Student: How does a minibinder grip a site that mixes exposed backbone, greasy side chains and many charges? The target is a Rhodobacterales thioesterase: MEVSDNISESPVEEVSKDWIDYNGHMNVAYYTFAFDRAIDFFLETKLGIGPTHVKNENQGPYSLQANYHYLQELKLGDKFNTKIFIIDADKKRIHLALEMLSFLSRAKVAICETVLINVDLNCRKSTEYPAWAQKKIFEYKNACHGLALPKEIGKPITLKK

The starting binder is: GDSGEINAARIRPDGKLVLQVQIIDPDDPDADYRRRYRPVFFVTFPPDIDPARLPEYEAQAKAAALERYQ

Folding the sequences together gives this model.
Amino acid sequence: MEVSDNISESPVEEVSKDWIDYNGHMNVAYYTFAFDRAIDFFLETKLGIGPTHVKNENQGPYSLQANYHYLQELKLGDKFNTKIFIIDADKKRIHLALEMLSFLSRAKVAICETVLINVDLNCRKSTEYPAWAQKKIFEYKNACHGLALPKEIGKPITLKK
Amino acid sequence: GDSGEINAARIRPDGKLVLQVQIIDPDDPDADYRRRYRPVFFVTFPPDIDPARLPEYEAQAKAAALERYQ
Repeated sequence: MEVSDNISESPVEEVSKDWIDYNGHMNVAYYTFAFDRAIDFFLETKLGIGPTHVKNENQGPYSLQANYHYLQELKLGDKFNTKIFIIDADKKRIHLALEMLSFLSRAKVAICETVLINVDLNCRKSTEYPAWAQKKIFEYKNACHGLALPKEIGKPITLKK
Repeated sequence: GDSGEINAARIRPDGKLVLQVQIIDPDDPDADYRRRYRPVFFVTFPPDIDPARLPEYEAQAKAAALERYQ
């Protein structure tokens, strides 16, 4: 029996009726919603810079951009969760890769690539993460080093192969 | 105090059982809001899974997750 948490996996979620479009598949907007929930879970439980930190310190990560790849449809009642990698980071920013997987089959369902920046909410300017948070961010990035990233990472939106 | 809740399971292609254990705080007055931010652990068992022993695997997974959390 082995307990594993070396690469963060978000809690398993189930596609609900409210997430379904006319043809019985998960609406694209709810993929984004599910990725945001996985990011918040990761920020809170692994890095300590999630909602609690924002409330207490009036600073936290803010989304700058995201790129999405939709690879497989999800249907009502399908279960999924998300693996989260730090690709790169500096004192203010975190570059994340997220891989949403079918929980039962582990088939790759969707990819999110995103950049977060730390913002001081009092002055509404970017600022460095606290030293303790920078340490957690770089430790997690180092734990991700050498792992195979999803092949979609770094690919621009294009019709070219 | 804190306890374990199991709400997801799968069998890997190699026959190993994987259970998700979430650490919950039943005394938290904001439990619904904070539940989705509560830690999870994935507990994996060796491939000789006996379905009749599922309650035993669940109890072991909860105990292991709570120990890791503490």

Tutor: Its third strand pairs with the target's backbone at Glu2 and Ser4, while side chains cover neighbouring loops and a helix. All structures and binding effects here are computed estimates awaiting experimental confirmation.

Student: Binder Ala9, in the first strand, grazes target Phe103. Does Ala9Gly reduce binding?

Tutor: No, it greatly increases predicted binding, giving us the current lead. Glycine still only grazes Phe103, but binder Arg10 and Tyr33 gain hydrogen bonds to the backbone of target Phe103 and Thr52, respectively. Perhaps glycine lets the binder settle differently.

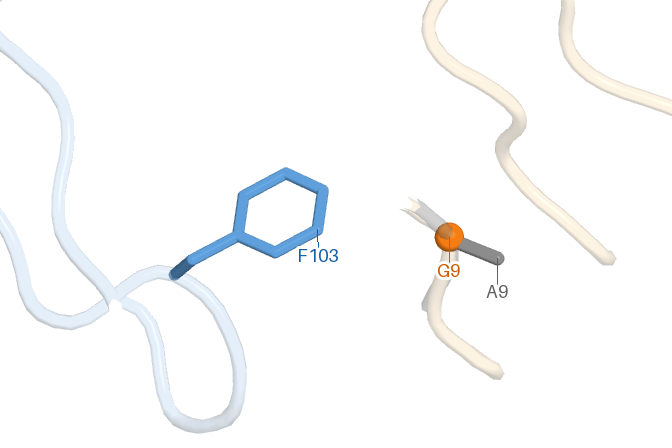
Ala9Gly beside target Phe103, with the old side chain gray, the new orange and target residues blue. The close-ups each come from a single predicted structure, whose polar contacts are dashed; the text follows the consensus of the predictions, so the two can differ.

Student: Gln60, in the binder's second helix, brushes target Met1. Might Gln60Lys make a weaker binder?

Tutor: Not weaker, just about equivalent in the prediction, so the lead stays. Lysine is similarly peripheral.

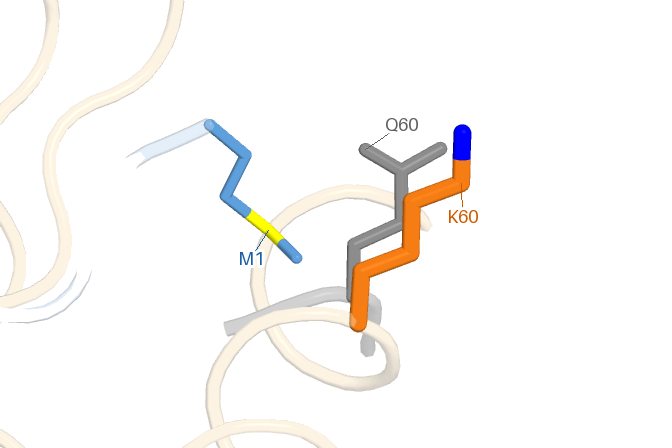
Gln60Lys near target Met1.

Student: The binder's loop residue Asp30 has no steady target contact. After Asp30Glu, is binding more or less avid?

Tutor: Far less avid, as modelled. Glutamate makes no steady contact either, yet binder Arg36 loses its salt bridge to target Asp40, and Tyr33 its backbone bond. The loop may position the helix carrying both.

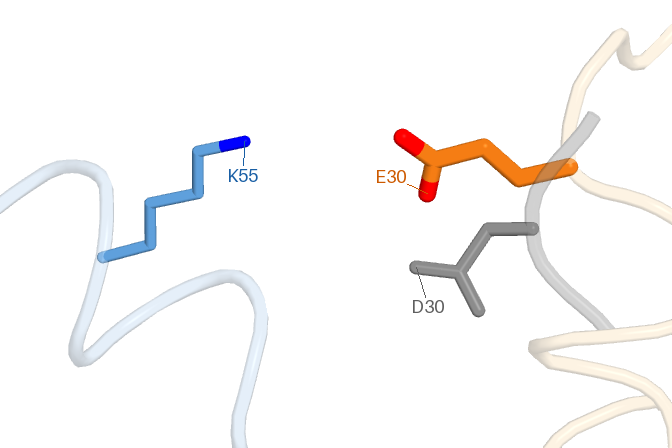
Asp30Glu with target Lys55.

Student: Gln20, in the binder's second strand, packs against target Val12 and hydrogen-bonds to its backbone. Does Gln20Ile reduce binding?

Tutor: Yes, predicted binding falls sharply. Isoleucine contacts target Phe103 instead. Its side chain cannot hydrogen-bond, which probably matters beside exposed backbone.

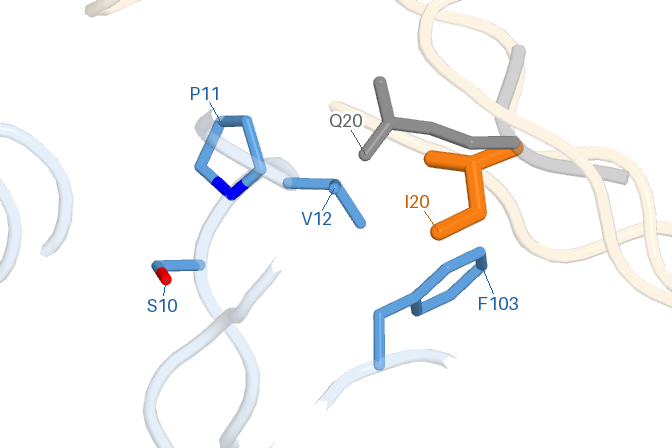
Gln20Ile with target Ser10, Pro11, Val12 and Phe103.

Student: Binder Tyr37, in the first helix, lies against target Glu44 and Pro51; Ala64, in the second, against target Met1. Do Tyr37Leu and Ala64Ser together weaken binding?

Tutor: Yes, weaker by prediction. Leucine keeps those partners and adds target Asp40, while serine only skims Met1 and Val3. Losing the ring or adding polarity could be responsible; this step cannot separate them.

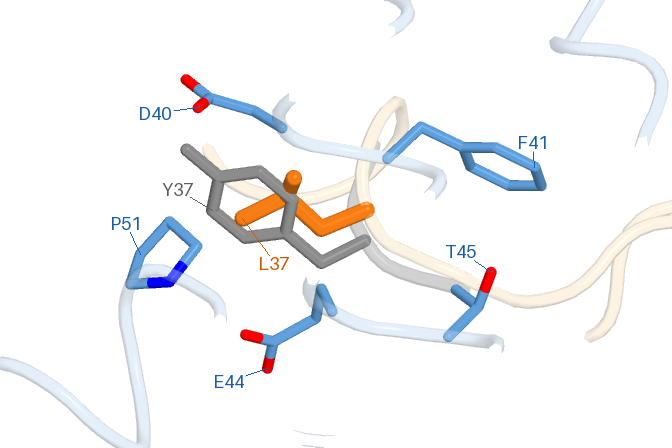
Tyr37Leu with target Asp40, Glu44 and Pro51.

Student: Tyr33, in the binder's first helix, hydrogen-bonds to target Thr52, including its backbone. After Tyr33His, more or less avid?

Tutor: Much less, the prediction suggests. Histidine still bonds to Thr52 but misses the backbone, perhaps because it is shorter.

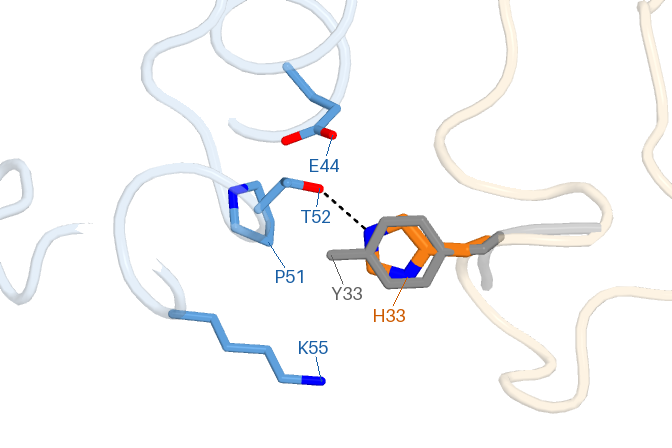
Tyr33His with target Pro51 and Thr52.

Student: Binder Arg10, in the first strand, bonds to target Phe103's backbone and packs against Phe103, Leu104 and the like-charged Arg106. Does Arg10Lys reduce binding?

Tutor: Yes, the computed drop is large. Lysine retains the charge and hydrogen bond but packs only against Phe103. Arginine's broad, flat tip probably covers this loop better.

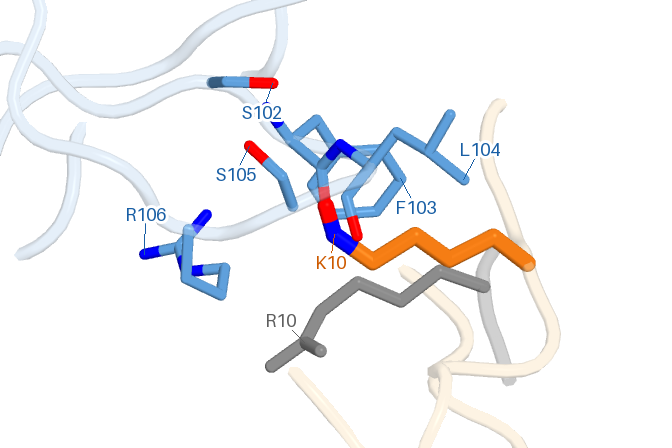
Arg10Lys with target Phe103, Leu104 and Arg106.

Student: Arg36, in the binder's first helix, rests against target Arg37 and forms a salt bridge with Asp40. I wonder whether Arg36Gln makes a weaker binder.

Tutor: Yes, far weaker in the model. Glutamine merely brushes target Pro11, Arg37 and Phe41. Removing like-charge repulsion apparently cannot repay the lost packing and salt bridge.

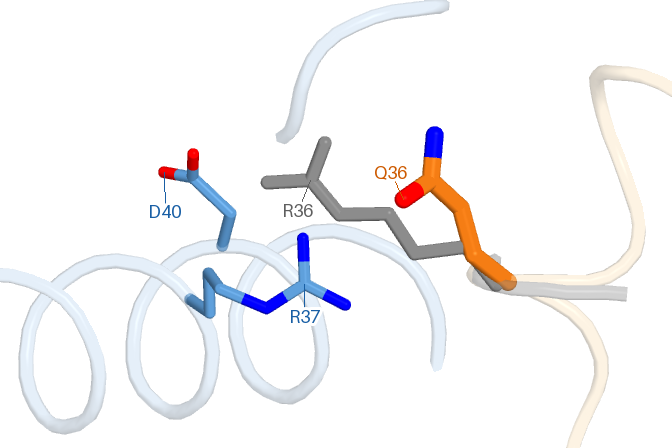
Arg36Gln with target Arg37 and Asp40.

Student: The binder's own Phe41, in the third strand, covers target Val3 and Asp5. After Phe41Met, more or less avid?

Tutor: Less avid, by prediction. Methionine keeps only Val3; a flat ring may cover this stretch more fully.

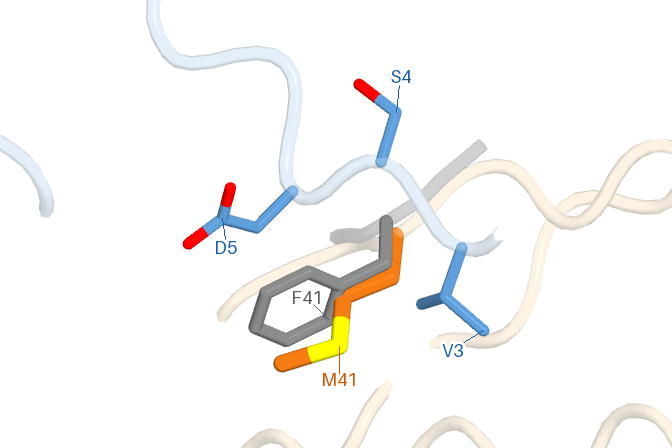
Binder Phe41Met with target Val3, Ser4 and Asp5.

Student: Binder Arg36 still touches target Arg37 and Asp40, while third-strand Phe42 pairs with target Ser4 and packs against Glu9. Do Arg36Trp and Phe42Tyr reduce binding?

Tutor: No, predicted binding increases, and both join the current lead. Tryptophan spreads across target Ser10, Pro11, Glu13, Arg37 and Phe41, bonding to Arg37's backbone. Tyrosine adds hydrogen bonds to target Glu9 and Asn81. Either substitution could help, even as binder Arg10 and Tyr33 lose their bonds to target backbone.

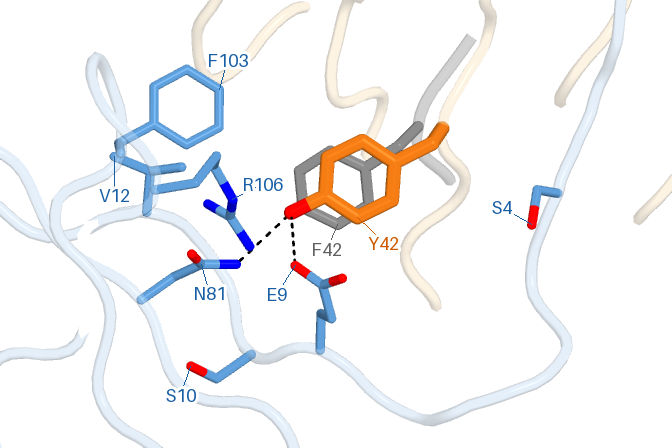
Phe42Tyr with target Ser4, Glu9 and Asn81.

Student: Given that broad patch under binder Trp36, might Trp36Glu make a weaker binder?

Tutor: Yes, weaker as computed. Glutamate forms a salt bridge with target Arg37 but gives up the packing, which seems to be worth more.

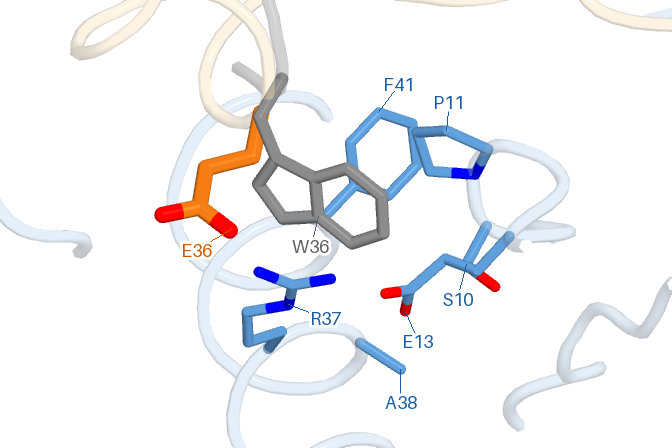
Trp36Glu with target Pro11, Arg37 and Phe41.

Student: Ala8, in the binder's first strand, nestles against target Val12 and Phe103. After Ala8Met, more or less avid?

Tutor: Far less, by prediction. No reliable bound arrangement emerges, so crowding by the longer side chain is only a guess.

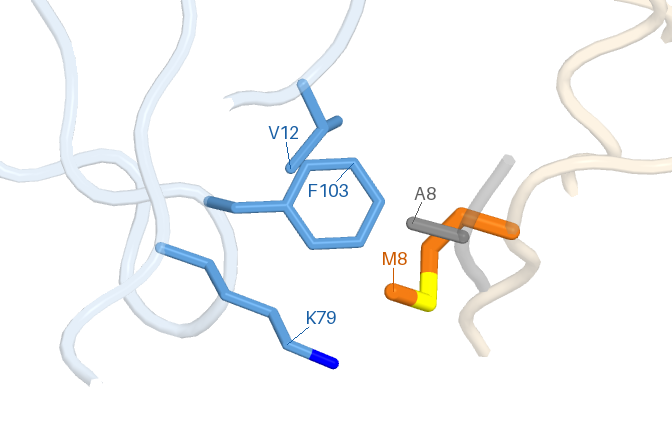
Ala8Met with target Val12 and Phe103.

Student: Binder Arg10 lies along target Phe103, Leu104 and Arg106, and Tyr42 bonds to target Ser4, Glu9 and Asn81. Do Arg10Lys and Tyr42Leu reduce binding?

Tutor: Yes, predicted binding drops steeply. Lysine bonds to Phe103's backbone but loses Leu104; leucine keeps the strand pairing without the hydroxyl's bonds. Arg10Lys already fares badly alone, so leucine's share is uncertain.

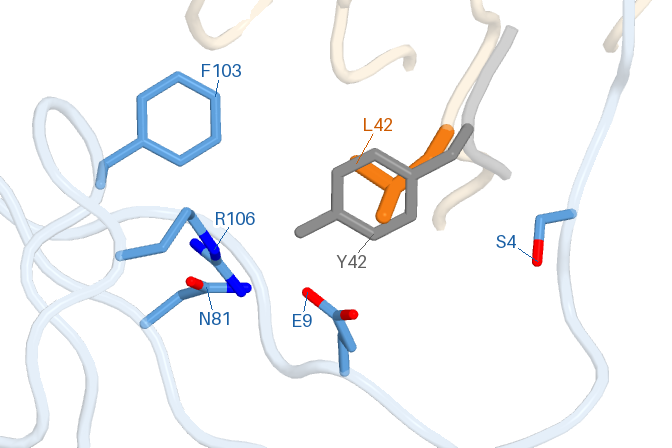
Tyr42Leu with target Ser4, Glu9 and Asn81.

Student: Binder Tyr42 has those same partners. Arg68, in the second helix, packs against target Val3, bonds to its backbone and forms a salt bridge with Asp5. Do Tyr42Trp and Arg68Glu weaken binding?

Tutor: Yes, weaker in the model. Tryptophan packs against target Glu9, Asn81 and Phe103 without tyrosine's side-chain bonds. Glutamate keeps only the Val3 packing and brings negative charge near Asp5. Either could be costly.

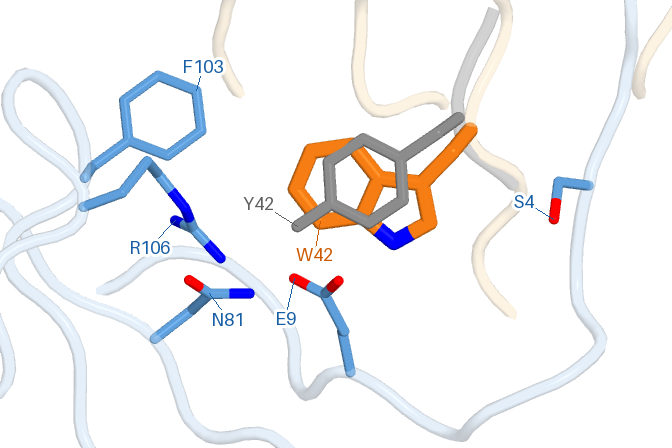
Tyr42Trp with target Glu9, Asn81 and Phe103.

Student: Back to binder Trp36, spanning target Ser10, Pro11, Glu13, Arg37 and Phe41. After Trp36His, more or less avid?

Tutor: Less avid, the prediction indicates. Histidine hydrogen-bonds to Arg37 but no longer reaches Ser10 or Phe41. Again, coverage seems to matter.

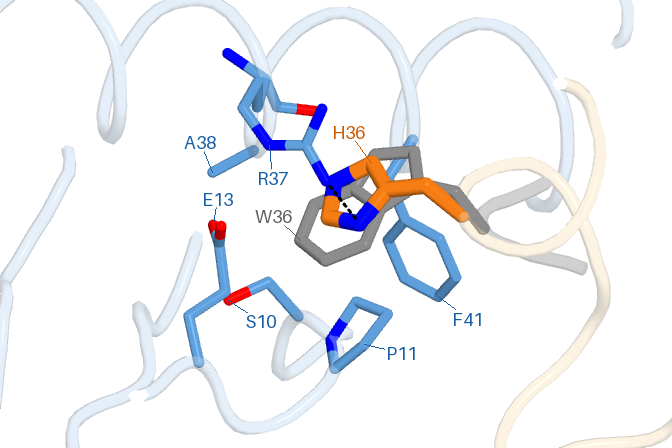
Trp36His with target Pro11, Glu13, Arg37 and Phe41.

Student: Binder Arg68 still engages target Val3 and Asp5. Does Arg68His reduce binding?

Tutor: No, it increases predicted binding and becomes the current lead. Histidine keeps just the Val3 packing, so local contacts don't explain the gain. Elsewhere, binder Tyr33 regains its bonds to target Thr52 and Tyr37 reaches target Phe41, perhaps reflecting a better overall fit.

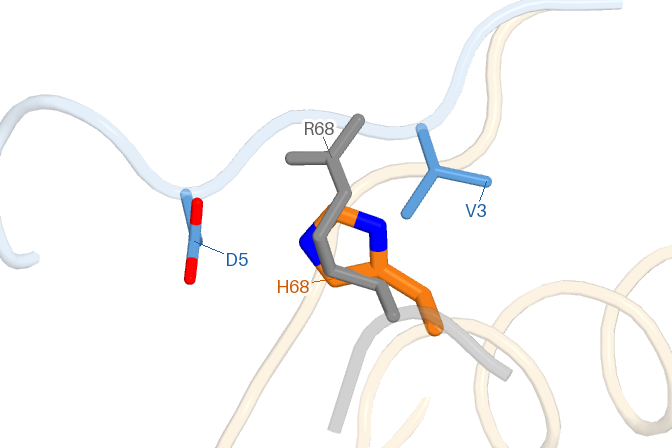
Arg68His with target Val3 and Asp5.

Student: Which design comes out best overall?

Tutor: That last one, carrying Ala9Gly, Arg36Trp, Phe42Tyr and Arg68His. It has a confidently modelled interface and is predicted to bind far better than the start: GDSGEINAGRIRPDGKLVLQVQIIDPDDPDADYRRWYRPVFYVTFPPDIDPARLPEYEAQAKAAALEHYQ

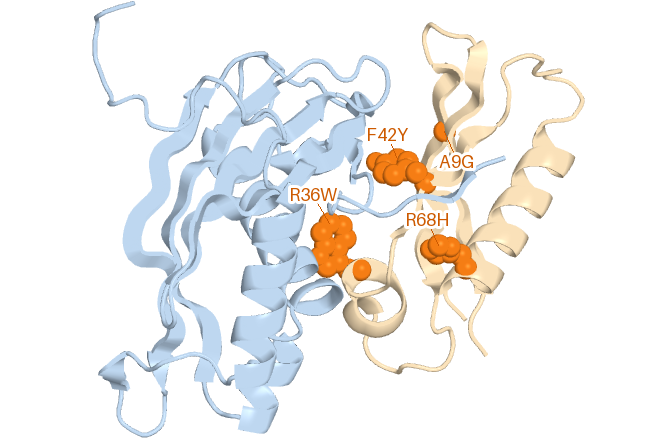
The final complex, target pale blue and binder pale orange, with side chains that differ from the start as orange spheres.

Student: So what does this target want from a binder?

Tutor: The predictions favor strand pairing through binder positions 42 and 44, with Phe41 covering target Val3. They favor small residues at binder 8 and 9 and arginine at 10 beside target Phe103, glutamine at 20 for the backbone around target Val12, and tyrosine at 33 reaching target Thr52. Binder 36 suits a large ring spanning target Pro11, Arg37 and Phe41, and 68 suits histidine over arginine. Tyrosines at 37 and 42 and alanine at 64 look worth keeping, though their substitutions only come in pairs.

They disfavor bulk at 8, a greasy replacement at 20, and trading broad packing at 36 for a salt bridge. Even conservative swaps such as Arg10Lys and Asp30Glu carry large predicted costs.